The starting design is a 79-residue helical minibinder, modelled with its first and third helices lying against the transcriptional activator HlyU from Alphaproteobacteria.

Target sequence: MKTRNPDPSFAAEAACTLLRALASPHRLMMMCALLDRDRSVGELAETLGMRIANVSQHLTLLRKDGLVTARRDGQTVWYAIASPAARELLAALHGIYCTPAAGDVPSSNTRQAPSSDKRPPR

Starting binder: HKKIEKIIEIIEILIEFLEILAKLAKNAKNAEEFEKKARKYLEELKEEVRKEFSEEETEALAELAEKLLAEILKFMKKQ

Predicted starting complex, target first:
Amino acid sequence: MKTRNPDPSFAAEAACTLLRALASPHRLMMMCALLDRDRSVGELAETLGMRIANVSQHLTLLRKDGLVTARRDGQTVWYAIASPAARELLAALHGIYCTPAAGDVPSSNTRQAPSSDKRPPR
Amino acid sequence: HKKIEKIIEIIEILIEFLEILAKLAKNAKNAEEFEKKARKYLEELKEEVRKEFSEEETEALAELAEKLLAEILKFMKKQ
């Protein structure tokens, strides 16, 4: 079949790509922080307690998937949600997802912490 | 932490839903057959979600799933 003429399953696969990009705690929190206004890398890093380099790396992934867009205003680069589908998804989940503050509590993971296999980028 | 994990869980459920919808769309004879099977699966999914999630969370998931299904149906009917 033609690679450009989408079959019916193509729309579902495109939606999967969107959802997979959001299935990351850091990227989800960043997108939720962008829901009410545009933010710079530094602001996202401060708000979420993340290193600037990590935020930049996630923003690059989100931009590649079409979920955010960047604009330069002077010396600052501002990010905004670029996907109406992502915005609708996040708005629908807003009541469930109360605040990044609940995830900001610094506490030791001494119990059911997912001891991931790898590379703790702390 | 737990709220983020719950939201991720909802997103993963929607991904599974879409993967099944893609398979159904590829194998269905027409949009009517696809819609019938997809809505049956959606109802089964809602029943399972209610067991682990609040009514508000289940409604949000259902609303999102309905929108995704509607977009795929619109695409199929354009064909």

Along binder helix 1, I4, I7, I8, I10, I11, I15 and L18 cover a largely nonpolar surface that includes target L19, L22, P25, L28, L93 and Y97. On helix 3, A60 and L64 meet the target helix bearing L89 and I96, while F75 and M76 sit by target P8. Salt bridges join binder E19 to target R20 and binder K67 to target E88.

Every structure and outcome here comes from computation, with nothing measured in a laboratory. Each trial mutates the incumbent, the best binder so far, and is compared with it.

## Trial 1

Q: What follows from H1→N at the binder's tip and L64→F in helix 3?

A: Predicted binding is about the same, so the starting design stays. Residue 1 makes no lasting target contact in either form. L64 touches target L89, A92 and L93, whereas the ring keeps only L89, at no evident cost.

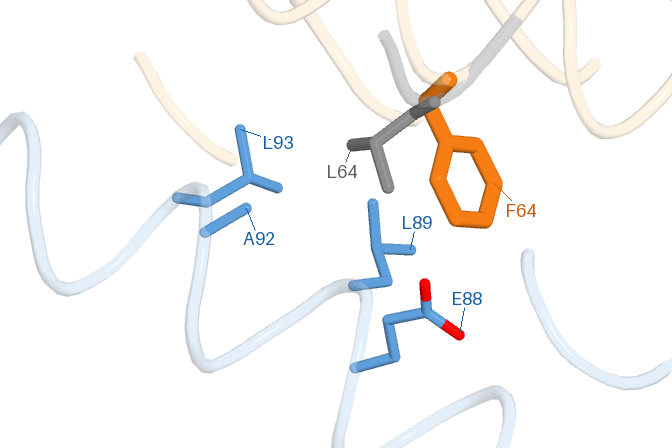
L64→F beside target E88, L89, A92 and L93, with the old side chain gray, the new one orange and target residues blue. Only one of the repeated predictions is pictured each time, with dashes for its possible hydrogen bonds; the text follows the consensus of the predictions, so the two can differ.

## Trial 2

Q: How does helix 1 take K3→L and I15→F?

A: The variant scores below the incumbent and is dropped. K3 only grazes target C98, but I15 rests against target L19 and R20. The variant cannot be placed reliably, so crowding by the ring is only a guess.

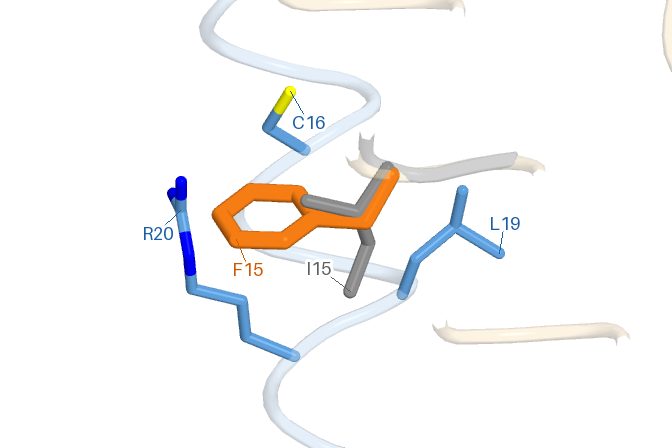
I15→F laid onto the earlier design's pose, with target C16, L19 and R20.

## Trial 3

Q: What about I15→P alone?

A: Predicted binding is far weaker, and the mutation is rejected. No dependable pose emerges. Proline lacks the backbone NH a helix needs, so it probably distorts helix 1 while removing isoleucine's contact with target L19 and R20.

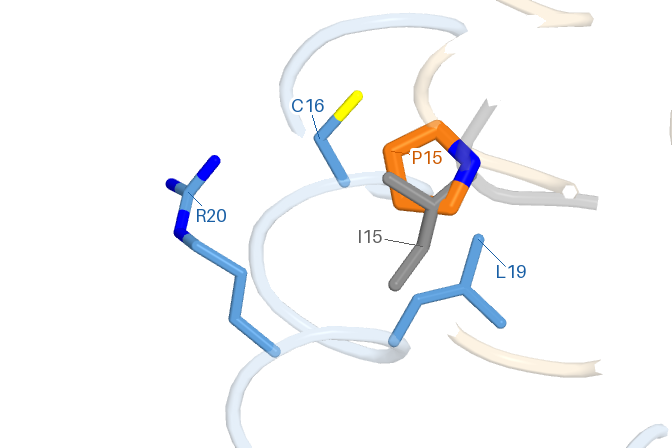
I15→P with target C16, L19 and R20.

## Trial 4

Q: What do I11→L, E56→L and L64→M do together?

A: The variant scores level with the incumbent, which stays. Residue 11 keeps target L22 and trades L19 for A23, L89 and L93. L56 reaches target I96, which the glutamate does not hold, and M64 keeps target L89 and L93 but loses A92. These surfaces seem to accept several aliphatic shapes.

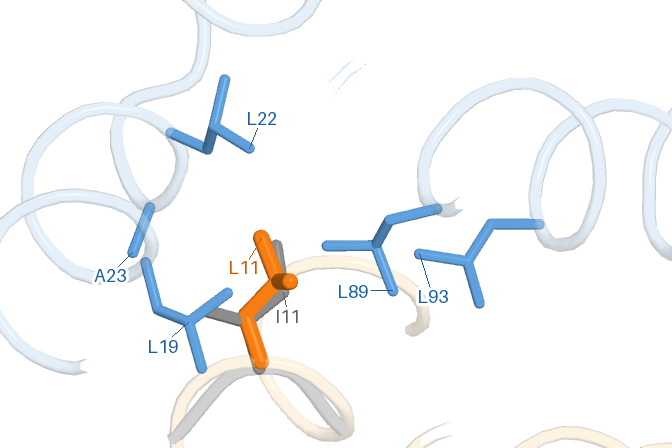
I11→L with target L19, L22, A23, L89 and L93, the old binder laid onto the new pose.

## Trial 5

Q: How does I15→F fare alongside K26→R?

A: The modelled interaction gets weaker, and neither is kept. K26 merely brushes target S9 beforehand, and the variant's placement is uncertain. Phenylalanine 15 has now lost ground with different partners, suggesting that it suits target L19 and R20 less well than isoleucine.

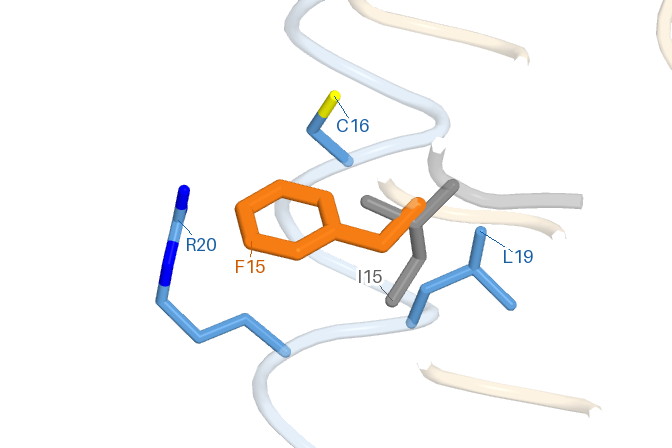
I15→F next to target C16, L19 and R20.

## Trial 6

Q: Does E57→M in helix 3 make a difference?

A: Predicted binding hardly moves, leaving the incumbent in place. Methionine settles against target I96, which the glutamate only skims, and target L93 passes from binder I10 to I11. The added nonpolar contact brings no clear gain.

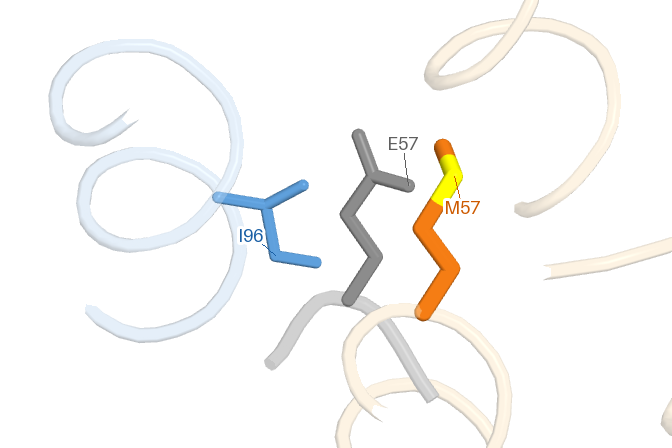
E57→M beside target I96.

## Trial 7

Q: What comes of combining I4→F, I15→W and K67→H?

A: The combination scores far below the incumbent and is discarded. It alters the residue covering target P25, L28 and M29, puts a bulky ring at position 15, and replaces the lysine paired with target E88. Without a trustworthy pose, the blame cannot be divided.

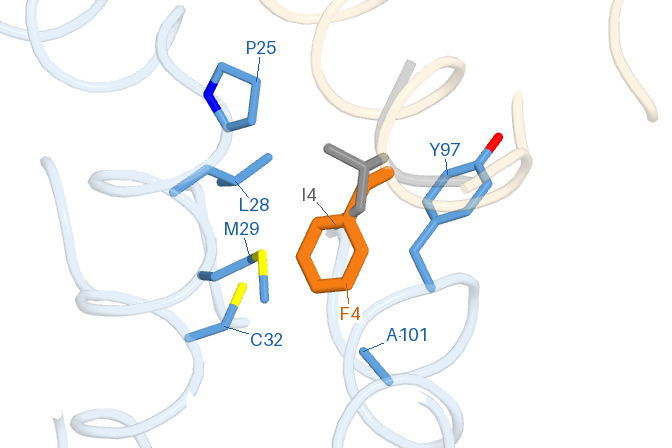
I4→F with target P25, L28, M29, C32, Y97 and A101.

## Trial 8

Q: What happens with L18→I, a change of branching in helix 1?

A: The modelled interaction is essentially unchanged, and leucine stays. Isoleucine keeps target A12, A15 and C16 but loses L19. This patch of small side chains appears to tolerate either isomer.

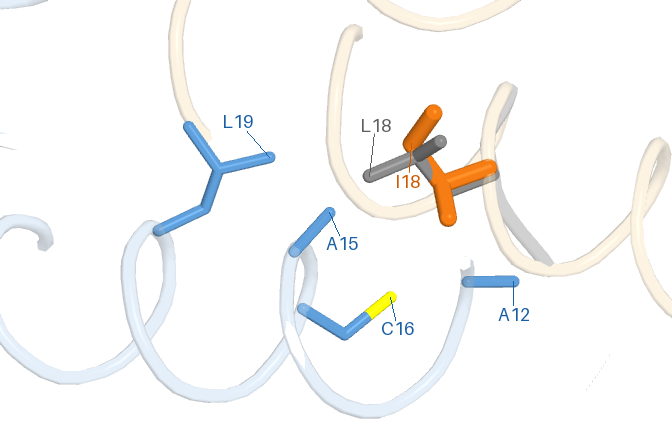
L18→I with target A12, A15, C16 and L19, the old binder laid onto the new pose.

## Trial 9

Q: And L14→F, one turn earlier?

A: Predicted binding is weaker, so it is set aside. L14 only lightly touches target L19 and L89, and the variant has no convincing placement. The ring may lack room there or disturb the binder's own core; the contacts cannot say.

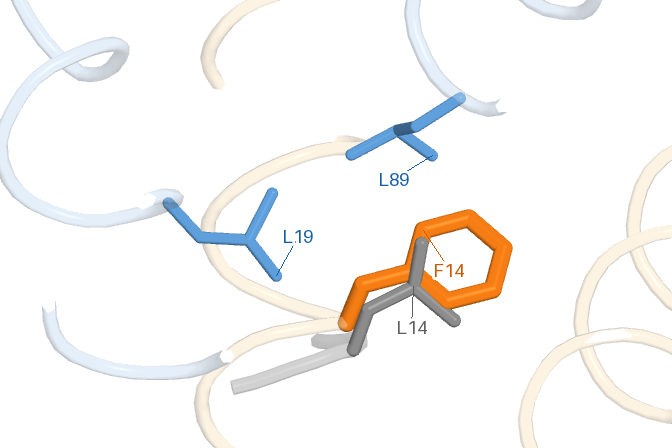
L14→F near target L19 and L89.

## Trial 10

Q: What does I7→M do in helix 1?

A: The modelled interaction gets stronger, and this variant becomes the incumbent. Methionine touches the same target residues as isoleucine: L28, L93 and Y97. Meanwhile binder I11 gains target L28 and L93, and K26 gains target S9. The flexible, unbranched side chain plausibly lets the helix seat more closely.

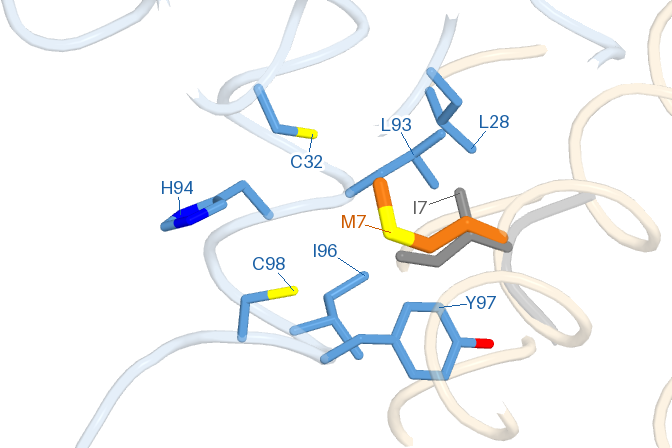
I7→M among target L28, C32, L93, H94, I96, Y97 and C98.

## Trial 11

Q: How do E57→D and L64→Y fare in helix 3?

A: Predicted binding is far weaker, and both are dropped. D57 preserves the hydrogen bond and contact that E57 now makes with target Y97, and M7 gains target C32. Y64 keeps target L89 and A92, loses L93, and hydrogen-bonds to the backbone of target E88 and L89. Since phenylalanine was tolerated here earlier, the hydroxyl may be awkward, but neither mutation is isolated and the contacts do not explain so large a fall.

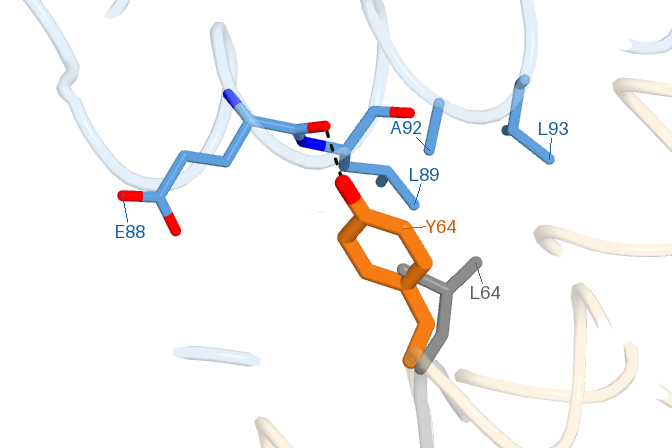
L64→Y with target E88, L89, A92 and L93.

## Trial 12

Q: What results from K6→Y and I10→M, a turn apart in helix 1?

A: The pair scores above the incumbent, and both are carried forward. Y6 keeps the lysine's contact with target Y97 and adds R111, while M10 retains target L93 and Y97. M7 gains target C32, though binder K3 and Q79 lose hydrogen bonds to the target backbone. Better nonpolar enclosure of target Y97 may be responsible, but the credit belongs to the pair.

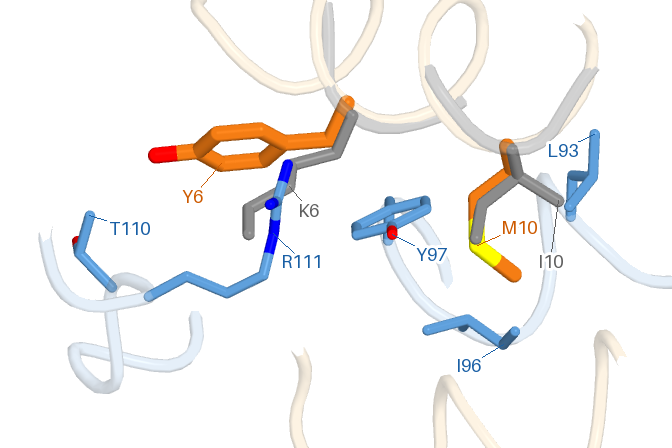
I10→M and K6→Y with target L93, I96, Y97, T110 and R111, the old binder laid onto the new pose.

## Trial 13

Q: Does K3→R, which keeps the charge, matter?

A: Predicted binding holds steady, and the incumbent remains. Both side chains lie against target Y97 and C98. Arginine adds a hydrogen bond to that tyrosine's backbone, perhaps worth little at an edge where water competes.

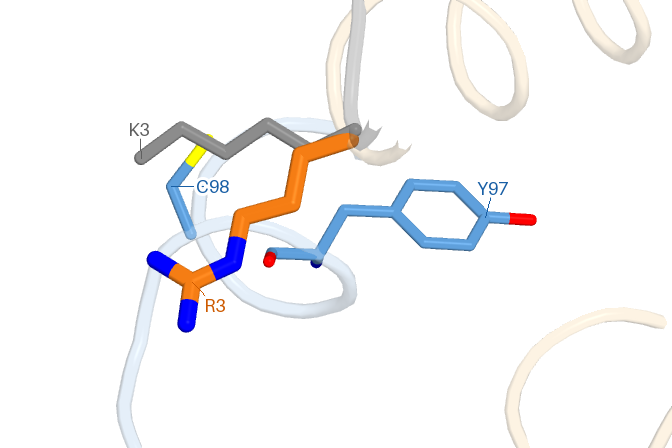
K3→R beside target Y97 and C98.

## Trial 14

Q: How does helix 1 respond to I8→F?

A: The modelled interaction gets much weaker, so isoleucine stays. I8 nestles against target P25 and L28, while the variant finds no reliable pose. The site probably leaves too little room for a rigid ring.

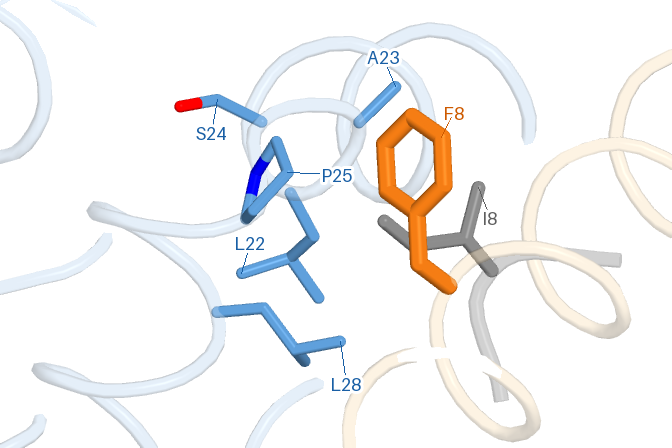
I8→F with target L22, A23, S24, P25 and L28.

## Trial 15

Q: What about the aromatic swaps Y6→W and F75→Y?

A: They score about even with the incumbent and are not kept. W6 holds target Y97 but loses R111, and Y75 holds target A11 but loses P6. Neither lost contact appears essential.

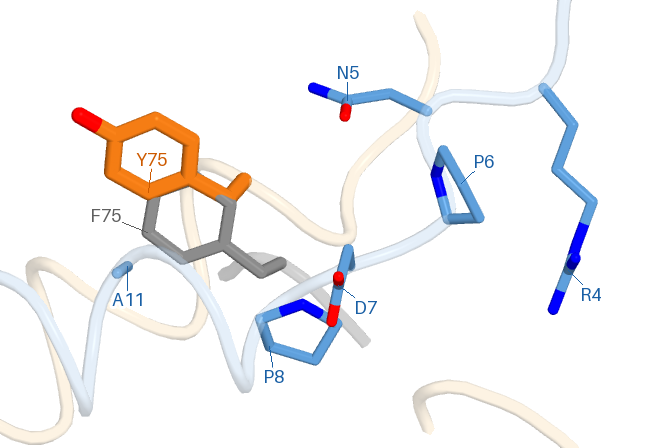
F75→Y with target R4, N5, P6, D7, P8 and A11.

## Trial 16

Q: What follows from E12→K, E19→K and A25→Y, all in helix 1?

A: This variant scores far below the incumbent and is rejected. E12 has no stable target partner, but E19 pairs with target R20, and A25 sits against target P8 and S9. Lysine 19 could repel the arginine, and tyrosine could crowd the alanine's site. With the pose uncertain, neither explanation is established.

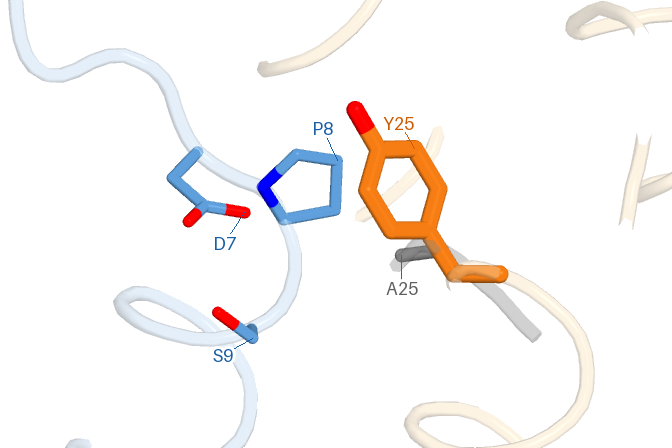
A25→Y beside target D7, P8 and S9.

## Trial 17

Q: What does F75→L do near the end of helix 3?

A: Predicted binding is stronger, making this the new incumbent. Leucine meets target P8, where phenylalanine meets P6 and A11. Binder Q79 also reaches target P8, and the backbone of A22 hydrogen-bonds to target S9, although K26 loses that serine. The smaller side chain may let this end of the target draw closer.

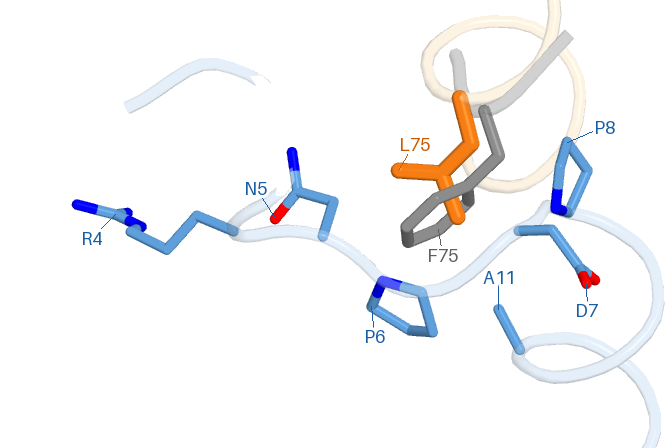
F75→L with target R4, N5, P6, D7, P8 and A11.

## Trial 18

Q: How do K3→A, A60→V and M76→A work together?

A: The modelled interaction gets stronger, and all are carried forward. A3 keeps target Y97 but releases C98, V60 adds target A92 to I96, and A76 still touches target P8. Elsewhere M7 gains target H94, K26 regains target S9 and forms a salt bridge with target E13, and Q79 leaves target P8. Valine may fill a gap as the alanines trim the edges, but their effects cannot be separated.

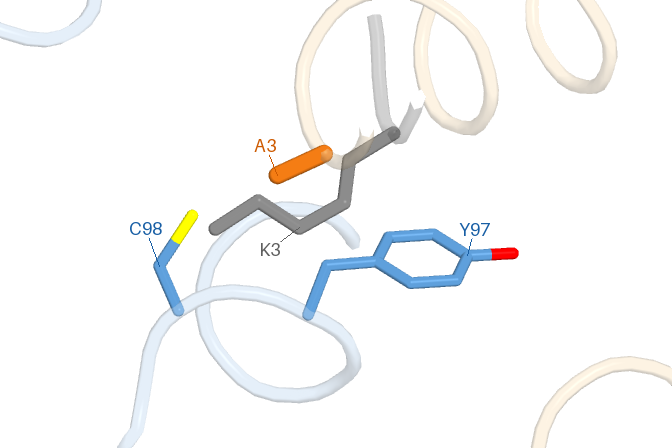
K3→A beside target Y97 and C98.

## Trial 19

Q: What happens to helix 3 with E56→M, E57→Q and L64→K?

A: The variant scores below the incumbent and is not adopted. M56 keeps target I96, while Q57 keeps the hydrogen bond to target Y97 but loses I96. K64 holds target L89 without L93, V60 loses target A92, and K67 no longer lies against target E88. A charge on this nonpolar patch is a plausible cause, though it is not tested alone.

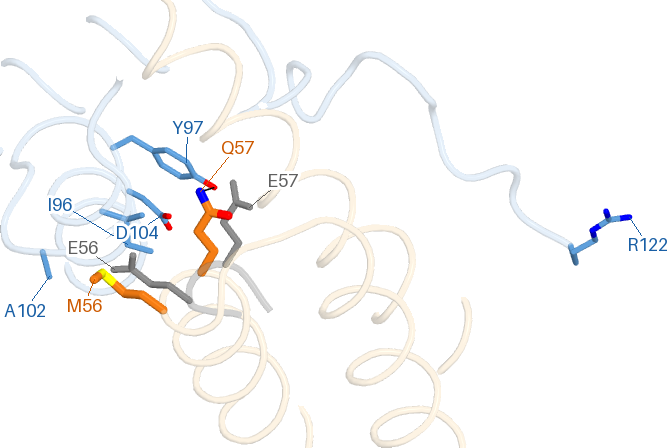
E57→Q and E56→M with target I96, Y97, A102, D104 and R122.

## The resulting design

The best design is that of trial 18, carrying K3→A, K6→Y, I7→M, I10→M, A60→V, F75→L and M76→A. Its predicted binding is far stronger than the starting design's, and its interface is modelled with confidence.

Final binder: HKAIEYMIEMIEILIEFLEILAKLAKNAKNAEEFEKKARKYLEELKEEVRKEFSEEETEVLAELAEKLLAEILKLAKKQ

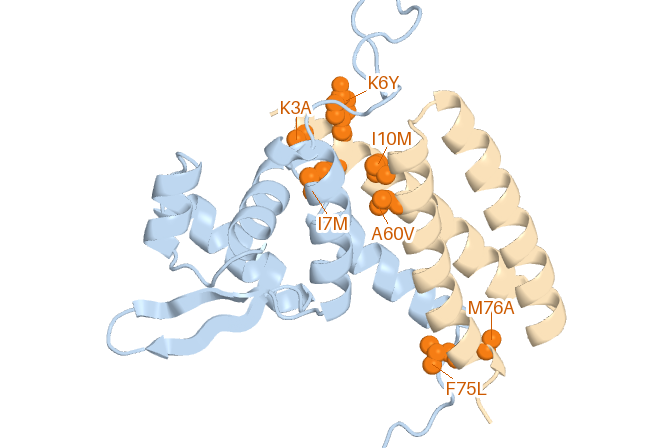
The final complex, with the target pale blue, the binder pale orange and side chains that differ from the start as orange spheres.

## What the target wants

The predictions favor an aliphatic stripe along binder helix 1: I4 and I8 against target P25 and L28, I11 by target L19 and L22, and I15 and L18 around target L19. Flexible methionine is preferred at position 7, reaching between target L28 and Y97. Aromatic Y6 and M10, favored as a pair, also flank that tyrosine.

On helix 3, they favor nonpolar residues at 60 and 64 against target L89, A92, L93 and I96, and leucine over phenylalanine at 75. Alanine suffices at 3 and 76. Around this core, the best model pairs binder E19, K26 and K67 with target R20, E13 and E88, and hydrogen-bonds E57 to target Y97.

The predictions argue against phenylalanine at 8 or 14 and proline at 15. Evidence from combined mutations also counsels against aromatic rings at 15 and, less firmly, tyrosine or lysine at 64, charge reversal at 19 and bulk at 25. Overall, they favor nonpolar side chains sized to their sites over added bulk or extra hydrogen bonds.